The binder, an 88-residue miniprotein, covered a surface where a helix of the target lay beside its strands and a connecting loop. The target was a BON domain-containing protein from Chloroflexota, possibly one domain of a longer chain. All structures and binding outcomes here were predicted by computation, and none came from an experiment.

Target sequence: MNASPLSAAYRIRVQGHLGASTAARFPGMAICFIANGQTDLTGTLADQAALHGVLRTIRDCGLELLSVNRLEPNEAQEGA

Starting binder sequence: PRALRRAAERFFDALAGNPDPDLLLELINNLIVIMNFLYGPPDPERRRELIREVRERAERFERLAERIEDPELRRSLEAVIAAARAVN

The binder's first helix faced the target helix around His52, while its second reached across the target's Leu55, Leu65, Val68 and Arg70. Each variant was made from, and compared with, the best binder so far, called the working design. Mutations always refer to the binder, and the residues they contact to the target.

## Variant 1: position 28

The mutation p.Ile28Val shortened a second-helix side chain that rested on the target's Leu55 and Val68. The variant was predicted to bind about as well and was not kept. Valine held Leu55 but lost Val68, suggesting that the latter contact was dispensable.

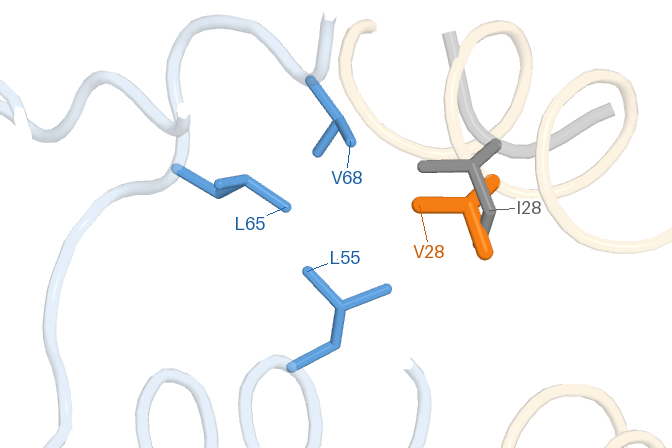
The p.Ile28Val site with target Leu55, Leu65 and Val68, showing the old side chain in gray, the new in orange and target residues in blue. Here and below, any dashes link polar atoms that lie close in one sampled model; a bond that most other predictions lack is treated as absent in the text.

## Variant 2: position 13

In the first helix, p.Asp13Glu lengthened a residue that only grazed the target's His52. It left an about equally good binder in the prediction, and Asp13 stayed. Glutamate formed salt bridges with Arg56 and Arg59, but exposed ion pairs may barely repay the cost of displacing water.

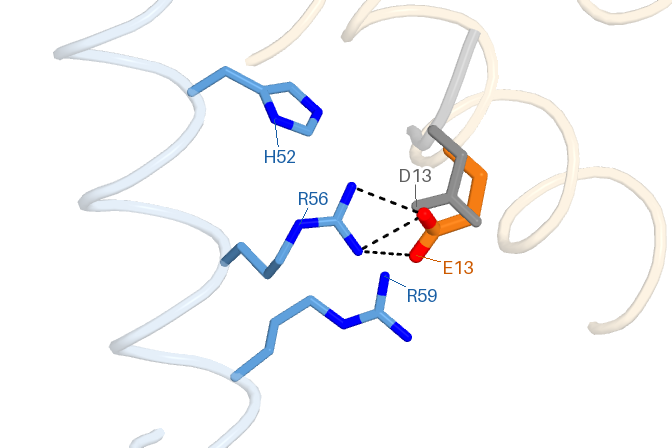
The p.Asp13Glu site with target His52, Arg56 and Arg59.

## Variant 3: positions 9, 25, 29 and 32

This variant combined p.Glu9Arg, p.Leu25Val, p.Asn29Leu and p.Ile32Leu. Glu9 had brushed the target's Arg59, Leu25 had lain against Tyr10, Val68 and Arg70, Asn29 had hydrogen-bonded to the Val68 backbone, and Ile32 had covered Leu65, Leu66 and Ser67. The predicted grip loosened greatly, and the set was discarded. No reliable binding arrangement emerged. Leucine could not have supplied Asn29's side-chain hydrogen bond, although any of the mutations might have contributed.

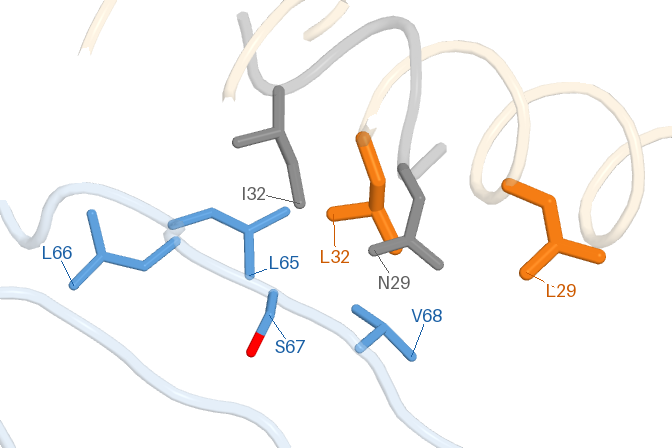
The p.Ile32Leu and p.Asn29Leu sites with target Leu65, Leu66, Ser67 and Val68.

## Variant 4: positions 15, 18, 25 and 36

Next came p.Leu15Gln, p.Asn18Thr, p.Leu25Glu and p.Asn36Asp. Leu15 and Asn18 had made backbone hydrogen bonds with the target's Gln48, Leu25 had occupied its strand patch, and Asn36 had touched Glu64. The computed verdict was detrimental, so none was retained. The complex was too uncertain to inspect, but a charge beside Val68 and an acid facing Glu64 were plausible liabilities.

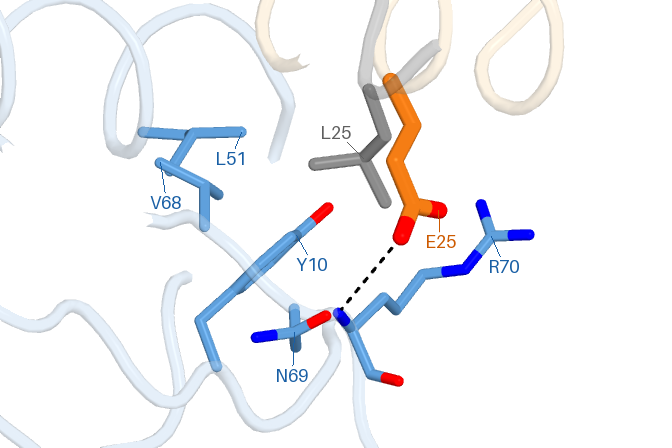
The p.Leu25Glu site with target Tyr10, Leu51, Val68, Asn69 and Arg70.

## Variant 5: positions 22 and 25

The pair p.Asp22Arg and p.Leu25Gly replaced a salt-bridge partner of the target's Arg70 and the leucine packed beside it. Together they severely impaired predicted binding and were dropped. No dependable placement was found. Arginine could have repelled Arg70, while glycine removed packing and may have destabilized the helix.

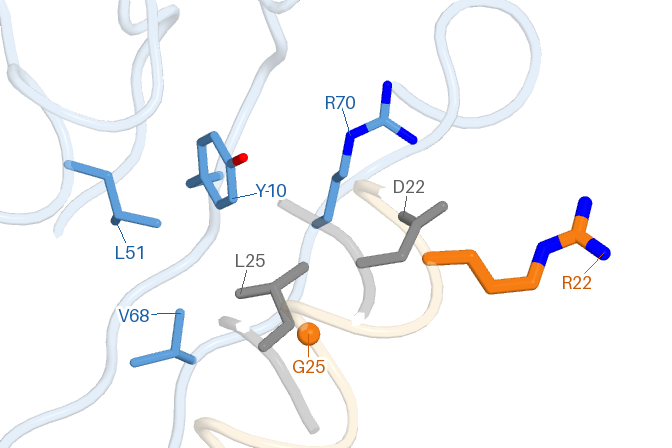
The p.Leu25Gly and p.Asp22Arg sites with target Tyr10, Leu51, Val68 and Arg70.

## Variant 6: position 18

The mutation p.Asn18Asp altered a loop residue that shared a backbone hydrogen bond with the target's Gln48. Computed binding was essentially unaltered, and the working design stood. Aspartate made only glancing contact with Gln48, so that bond probably mattered little.

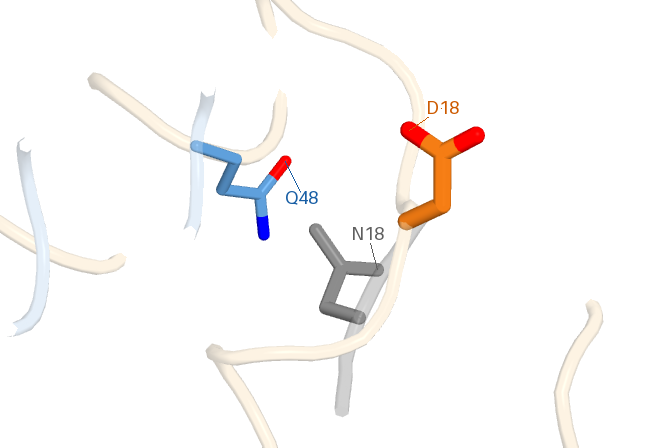
The p.Asn18Asp site with target Gln48.

## Variant 7: position 25

Here p.Leu25Phe alone replaced the leucine lying on the target's Tyr10, Val68 and Arg70. The variant was predicted to bind worse and was rejected. Its position on the target was unresolved. Since phenylalanine is also hydrophobic, the site seemed to depend on leucine's shape, consistent with the earlier variants carrying valine, glutamate or glycine there.

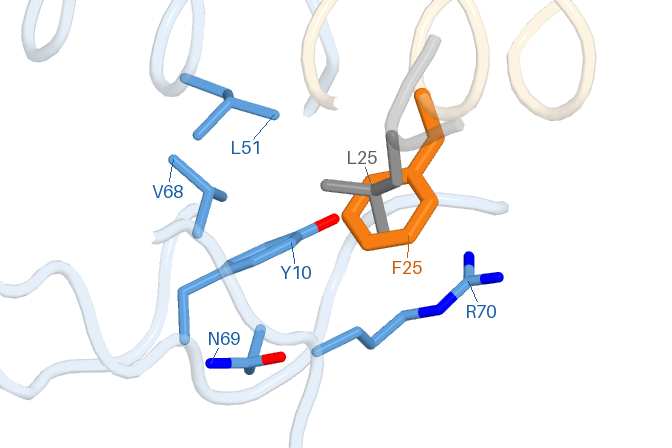
The p.Leu25Phe site with target Tyr10, Leu51, Val68, Asn69 and Arg70.

## Variant 8: positions 9, 12, 13 and 36

This variant joined p.Glu9Thr, p.Phe12Leu, p.Asp13Asn and p.Asn36Thr. Phe12 had pressed against the target's His52, Leu55, Arg56 and Arg59, with a backbone hydrogen bond to His52. Glu9 and Asp13 had skimmed that helix, and Asn36 had met Glu64. The set left a much weaker predicted binder and was abandoned. With no trustworthy complex, the loss of the ring and of two acids near the target's arginines remained inseparable suspects.

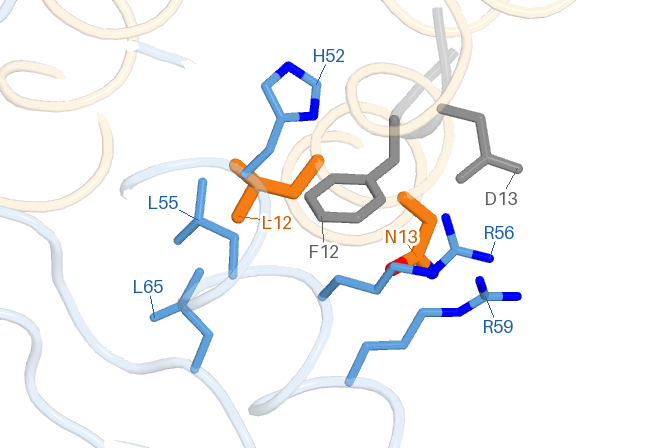
The p.Phe12Leu and p.Asp13Asn sites with target His52, Leu55, Arg56, Arg59 and Leu65.

## Variant 9: position 32

The mutation p.Ile32Ala trimmed the second-helix residue spanning the target's Leu65, Leu66 and Ser67. The modelled grip tightened, and this became the working design. Alanine touched only Leu65. Withdrawing from Leu66 and Ser67 may have relieved crowding, and alanine also favors helices.

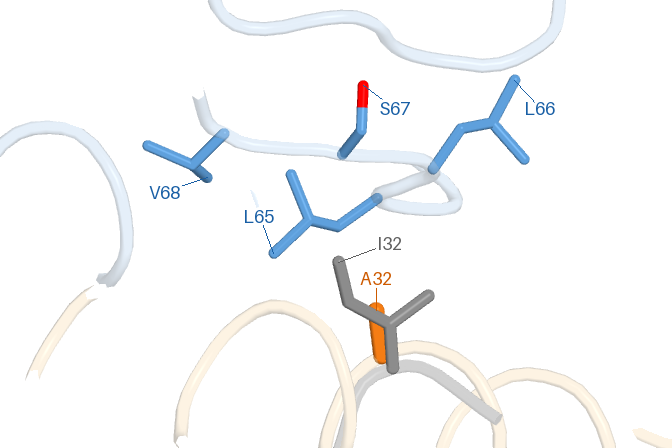
The p.Ile32Ala site with target Leu65, Leu66, Ser67 and Val68.

## Variant 10: positions 9, 12, 15 and 24

The mutations were p.Glu9Asp, p.Phe12Tyr, p.Leu15Ala and p.Leu24Trp. Glu9 and Leu15 had lightly touched the target's Arg59 and His52 respectively, Phe12 had covered its helix, and Leu24 had rested on Gln48. The combination was predicted to be detrimental and was set aside.

Asp9 formed a salt bridge with Arg59, Ala15 grazed Gln48, and Trp24 reached Gln48, Leu51 and His52. Tyr12 kept His52 and hydrogen-bonded to the Arg56 backbone, but no longer packed on Leu55 or the arginines. That lost packing may have outweighed the gains.

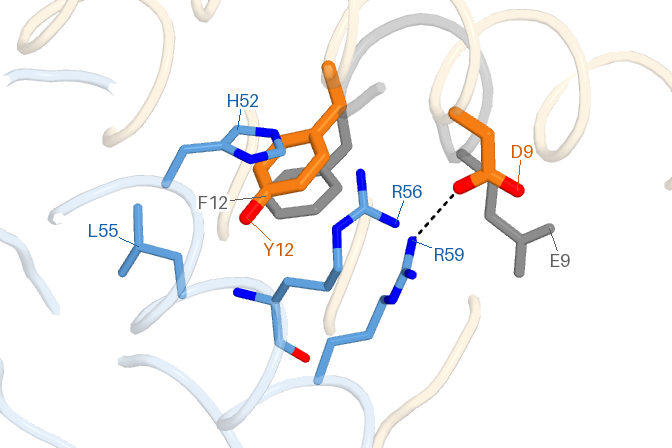
The p.Phe12Tyr and p.Glu9Asp sites with target His52, Leu55, Arg56 and Arg59.

## Variant 11: position 40

In the loop after the second helix, p.Gly40Val added a side chain where there had been no steady target contact. It had no clear effect on predicted binding and was not adopted. Valine met the target's Glu64, while binder Asn36 hydrogen-bonded to the Leu65 backbone and binder Tyr39 leaned on Arg59. These additions apparently counted for little.

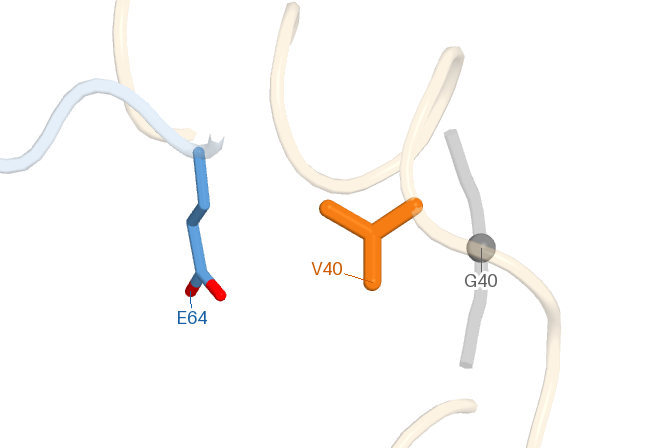
The p.Gly40Val site with target Glu64, the old binder superimposed on the new pose.

## Variant 12: position 32

The mutation p.Ala32Trp enlarged the residue touching the target's Leu65. Computed binding was about the same, so alanine remained. Tryptophan contacted Leu55 and Leu65, which argued against small size alone as the explanation for alanine's advantage over isoleucine.

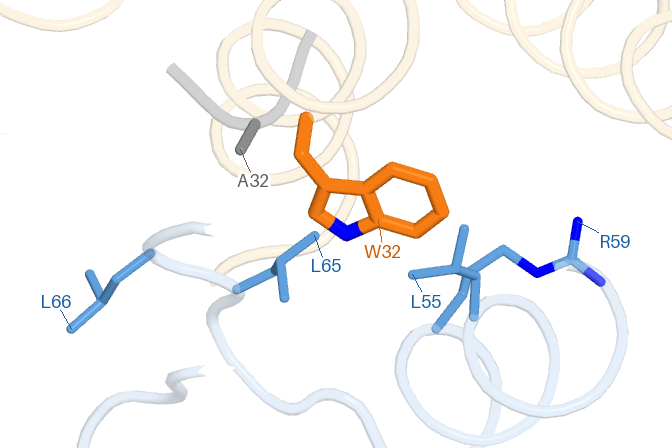
The p.Ala32Trp site with target Leu55, Arg59, Leu65 and Leu66.

## Variant 13: position 32

With p.Ala32Leu, a branched side chain replaced the same alanine beside the target's Leu65. This variant was predicted to bind worse and was not kept. Like isoleucine, leucine touched Leu65, Leu66 and Ser67, whereas alanine and tryptophan avoided the last two. The direction of the bulk therefore seemed more important than its amount.

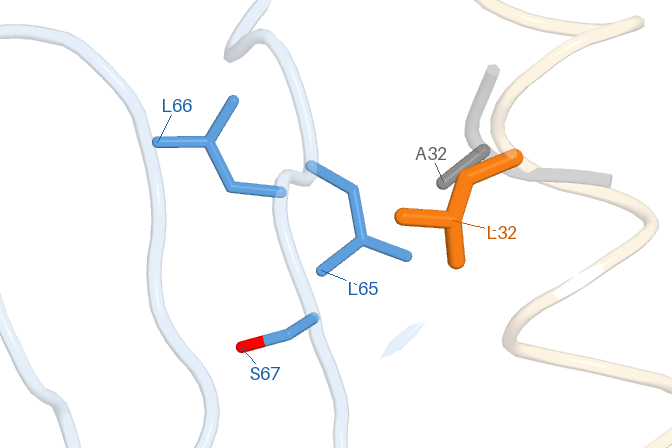
The p.Ala32Leu site with target Leu65, Leu66 and Ser67.

## Variant 14: positions 15, 24, 28 and 39

This variant carried p.Leu15Lys, p.Leu24Phe, p.Ile28Lys and p.Tyr39Asp. Leu15 and Tyr39 had brushed the target's His52 and Arg59 respectively, Leu24 had contacted Gln48, and Ile28 had sat on Leu55 and Val68. The changes left a far weaker predicted binder and were discarded. No credible pose resulted. Burying lysine against a hydrophobic patch was one likely cost, though it was not tested alone.

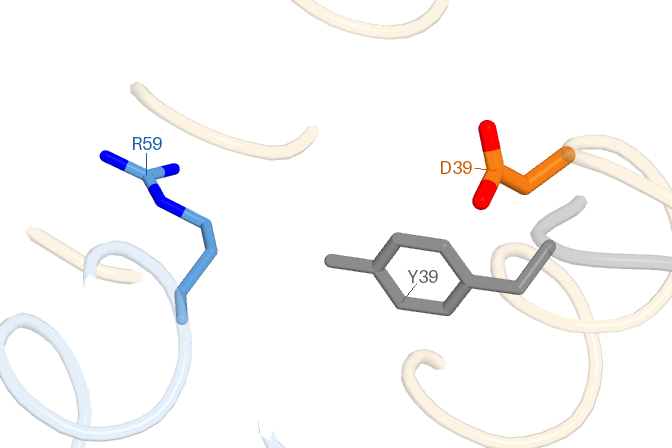
The p.Tyr39Asp site with target Arg59, the variant superimposed on the earlier design's pose.

## Variant 15: positions 21 and 28

The pair p.Pro21Glu and p.Ile28His replaced a proline that skimmed the target's Gln48 and Arg70 and the isoleucine on Leu55 and Val68. The predicted grip loosened sharply, and the working design was unchanged. The binder could not be placed with confidence. A polar ring may have suited the hydrophobic patch poorly, but the two effects were not separated.

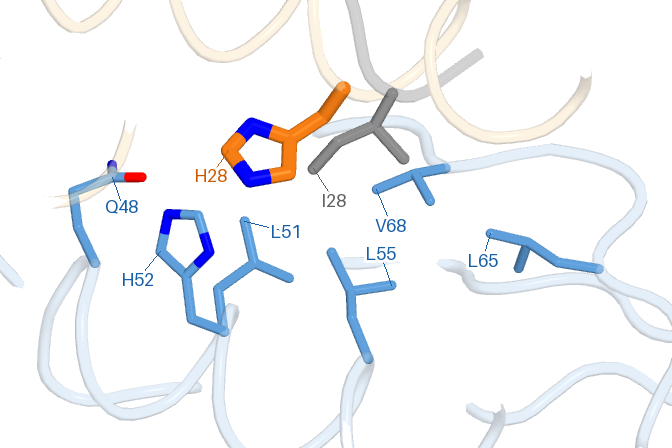
The p.Ile28His site with target Gln48, Leu51, His52, Leu55, Leu65 and Val68.

## Variant 16: positions 21, 24, 40 and 42

Here p.Pro21Glu accompanied p.Leu24Met, p.Gly40Val and p.Pro42Tyr. Pro21 had grazed the target's Gln48 and Arg70, Leu24 had rested on Gln48, and neither Gly40 nor Pro42 had held a steady contact. The computed verdict was strongly beneficial, and all four entered the working design.

Glu21 packed against Tyr10 and Arg70, forming a hydrogen bond with the first and a salt bridge with the second, while binder Leu25 lost Arg70. Met24 kept Gln48. Val40 and Tyr42 both met Glu64, the tyrosine adding a hydrogen bond, and the contacts of binder Asn36 and Tyr39 from variant 11 returned.

Securing both ends of the second helix may have explained the gain, although no single mutation could be credited. The result also pointed to histidine as the likelier problem in variant 15.

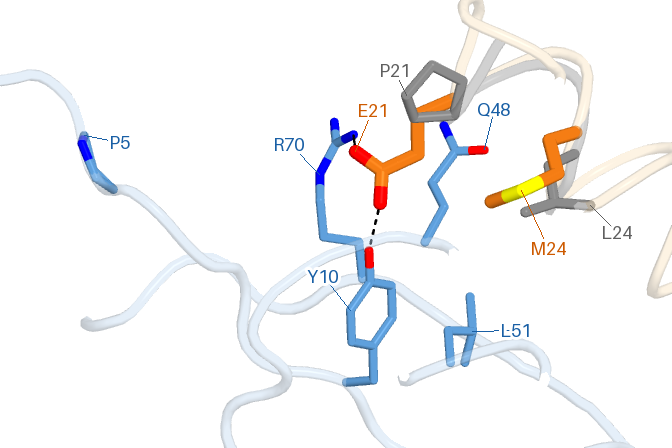
The p.Pro21Glu and p.Leu24Met sites with target Pro5, Tyr10, Gln48, Leu51 and Arg70.

## Variant 17: positions 16 and 18

Between the binder's first two helices, p.Ala16Glu and p.Asn18Tyr replaced an alanine touching the target's His52 and the asparagine with a backbone hydrogen bond to Gln48. Together they improved predicted binding and were carried forward.

Glu16 lay against Ala49 and His52 and formed a salt bridge with Arg56. Tyr18 only brushed Gln48, whose backbone hydrogen bond passed to binder Gly17, and binder Ile28 lost Val68. The glutamate offered a plausible explanation, but was never tried alone.

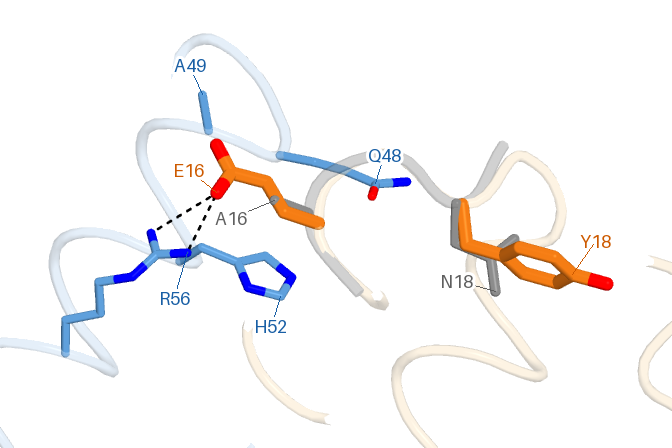
The p.Ala16Glu and p.Asn18Tyr sites with target Gln48, Ala49, His52 and Arg56.

## Variant 18: position 12

The mutation p.Phe12Asp put an acid in place of the ring packed against the target's His52, Leu55 and Arg56. Computed binding was far weaker, and Phe12 was retained. No convincing complex formed. Despite the nearby arginines, this position apparently needed a broad nonpolar surface, in keeping with the leucine and tyrosine variants.

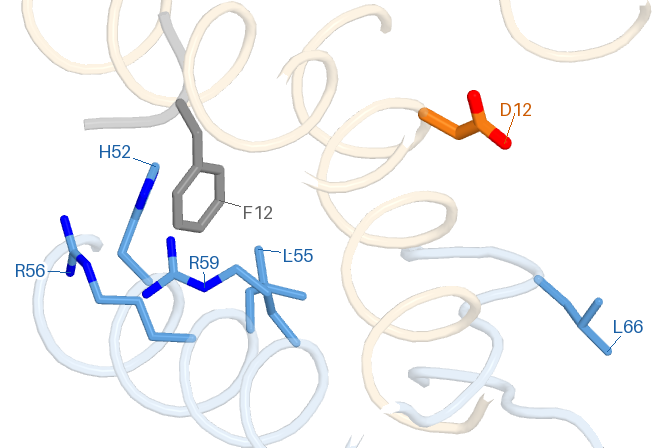
The p.Phe12Asp site with target His52, Leu55, Arg56, Arg59 and Leu66, the variant superimposed on the earlier design's pose.

## What the predictions favored

The best design overall was variant 17, which had a confidently modelled interface and was predicted to bind far better than the start. It carried p.Ala16Glu, p.Asn18Tyr, p.Pro21Glu, p.Leu24Met, p.Ile32Ala, p.Gly40Val and p.Pro42Tyr.

Final binder sequence: PRALRRAAERFFDALEGYPDEDLMLELINNLAVIMNFLYVPYDPERRRELIREVRERAERFERLAERIEDPELRRSLEAVIAAARAVN

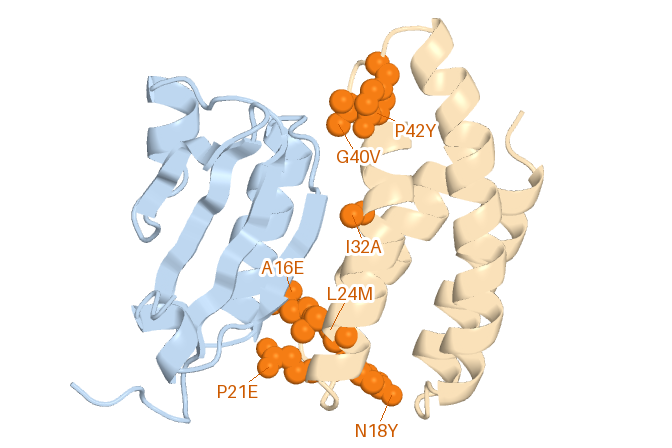
The final complex, with the target in pale blue, the binder in pale orange and side chains differing from the start as orange spheres.

The predictions favored a hydrophobic center, with binder Phe12 on the target helix and isoleucine or valine at position 28 on the target's Leu55. Binder position 25 preferred leucine when tested, although it was not among the final design's main contacts. Position 32 suited alanine or tryptophan, which touched the target's Leu65 while staying clear of Leu66 and Ser67.

Around this center, the favored design placed binder Asp13 and Glu16 against the target's Arg56, and binder Glu21 and Asp22 against Arg70. Binder Asn29 and Asn36 hydrogen-bonded to the target backbone, binder Met35 and Tyr39 packed on Arg59, and binder Val40 and Tyr42 covered Glu64. Much of this outer arrangement was supported only in combination.

The predictions most clearly disfavored aspartate at binder position 12, phenylalanine at 25, and leucine or isoleucine at 32. With less certainty, they also argued against polar or charged side chains at 28 and positive charges facing the target's arginines.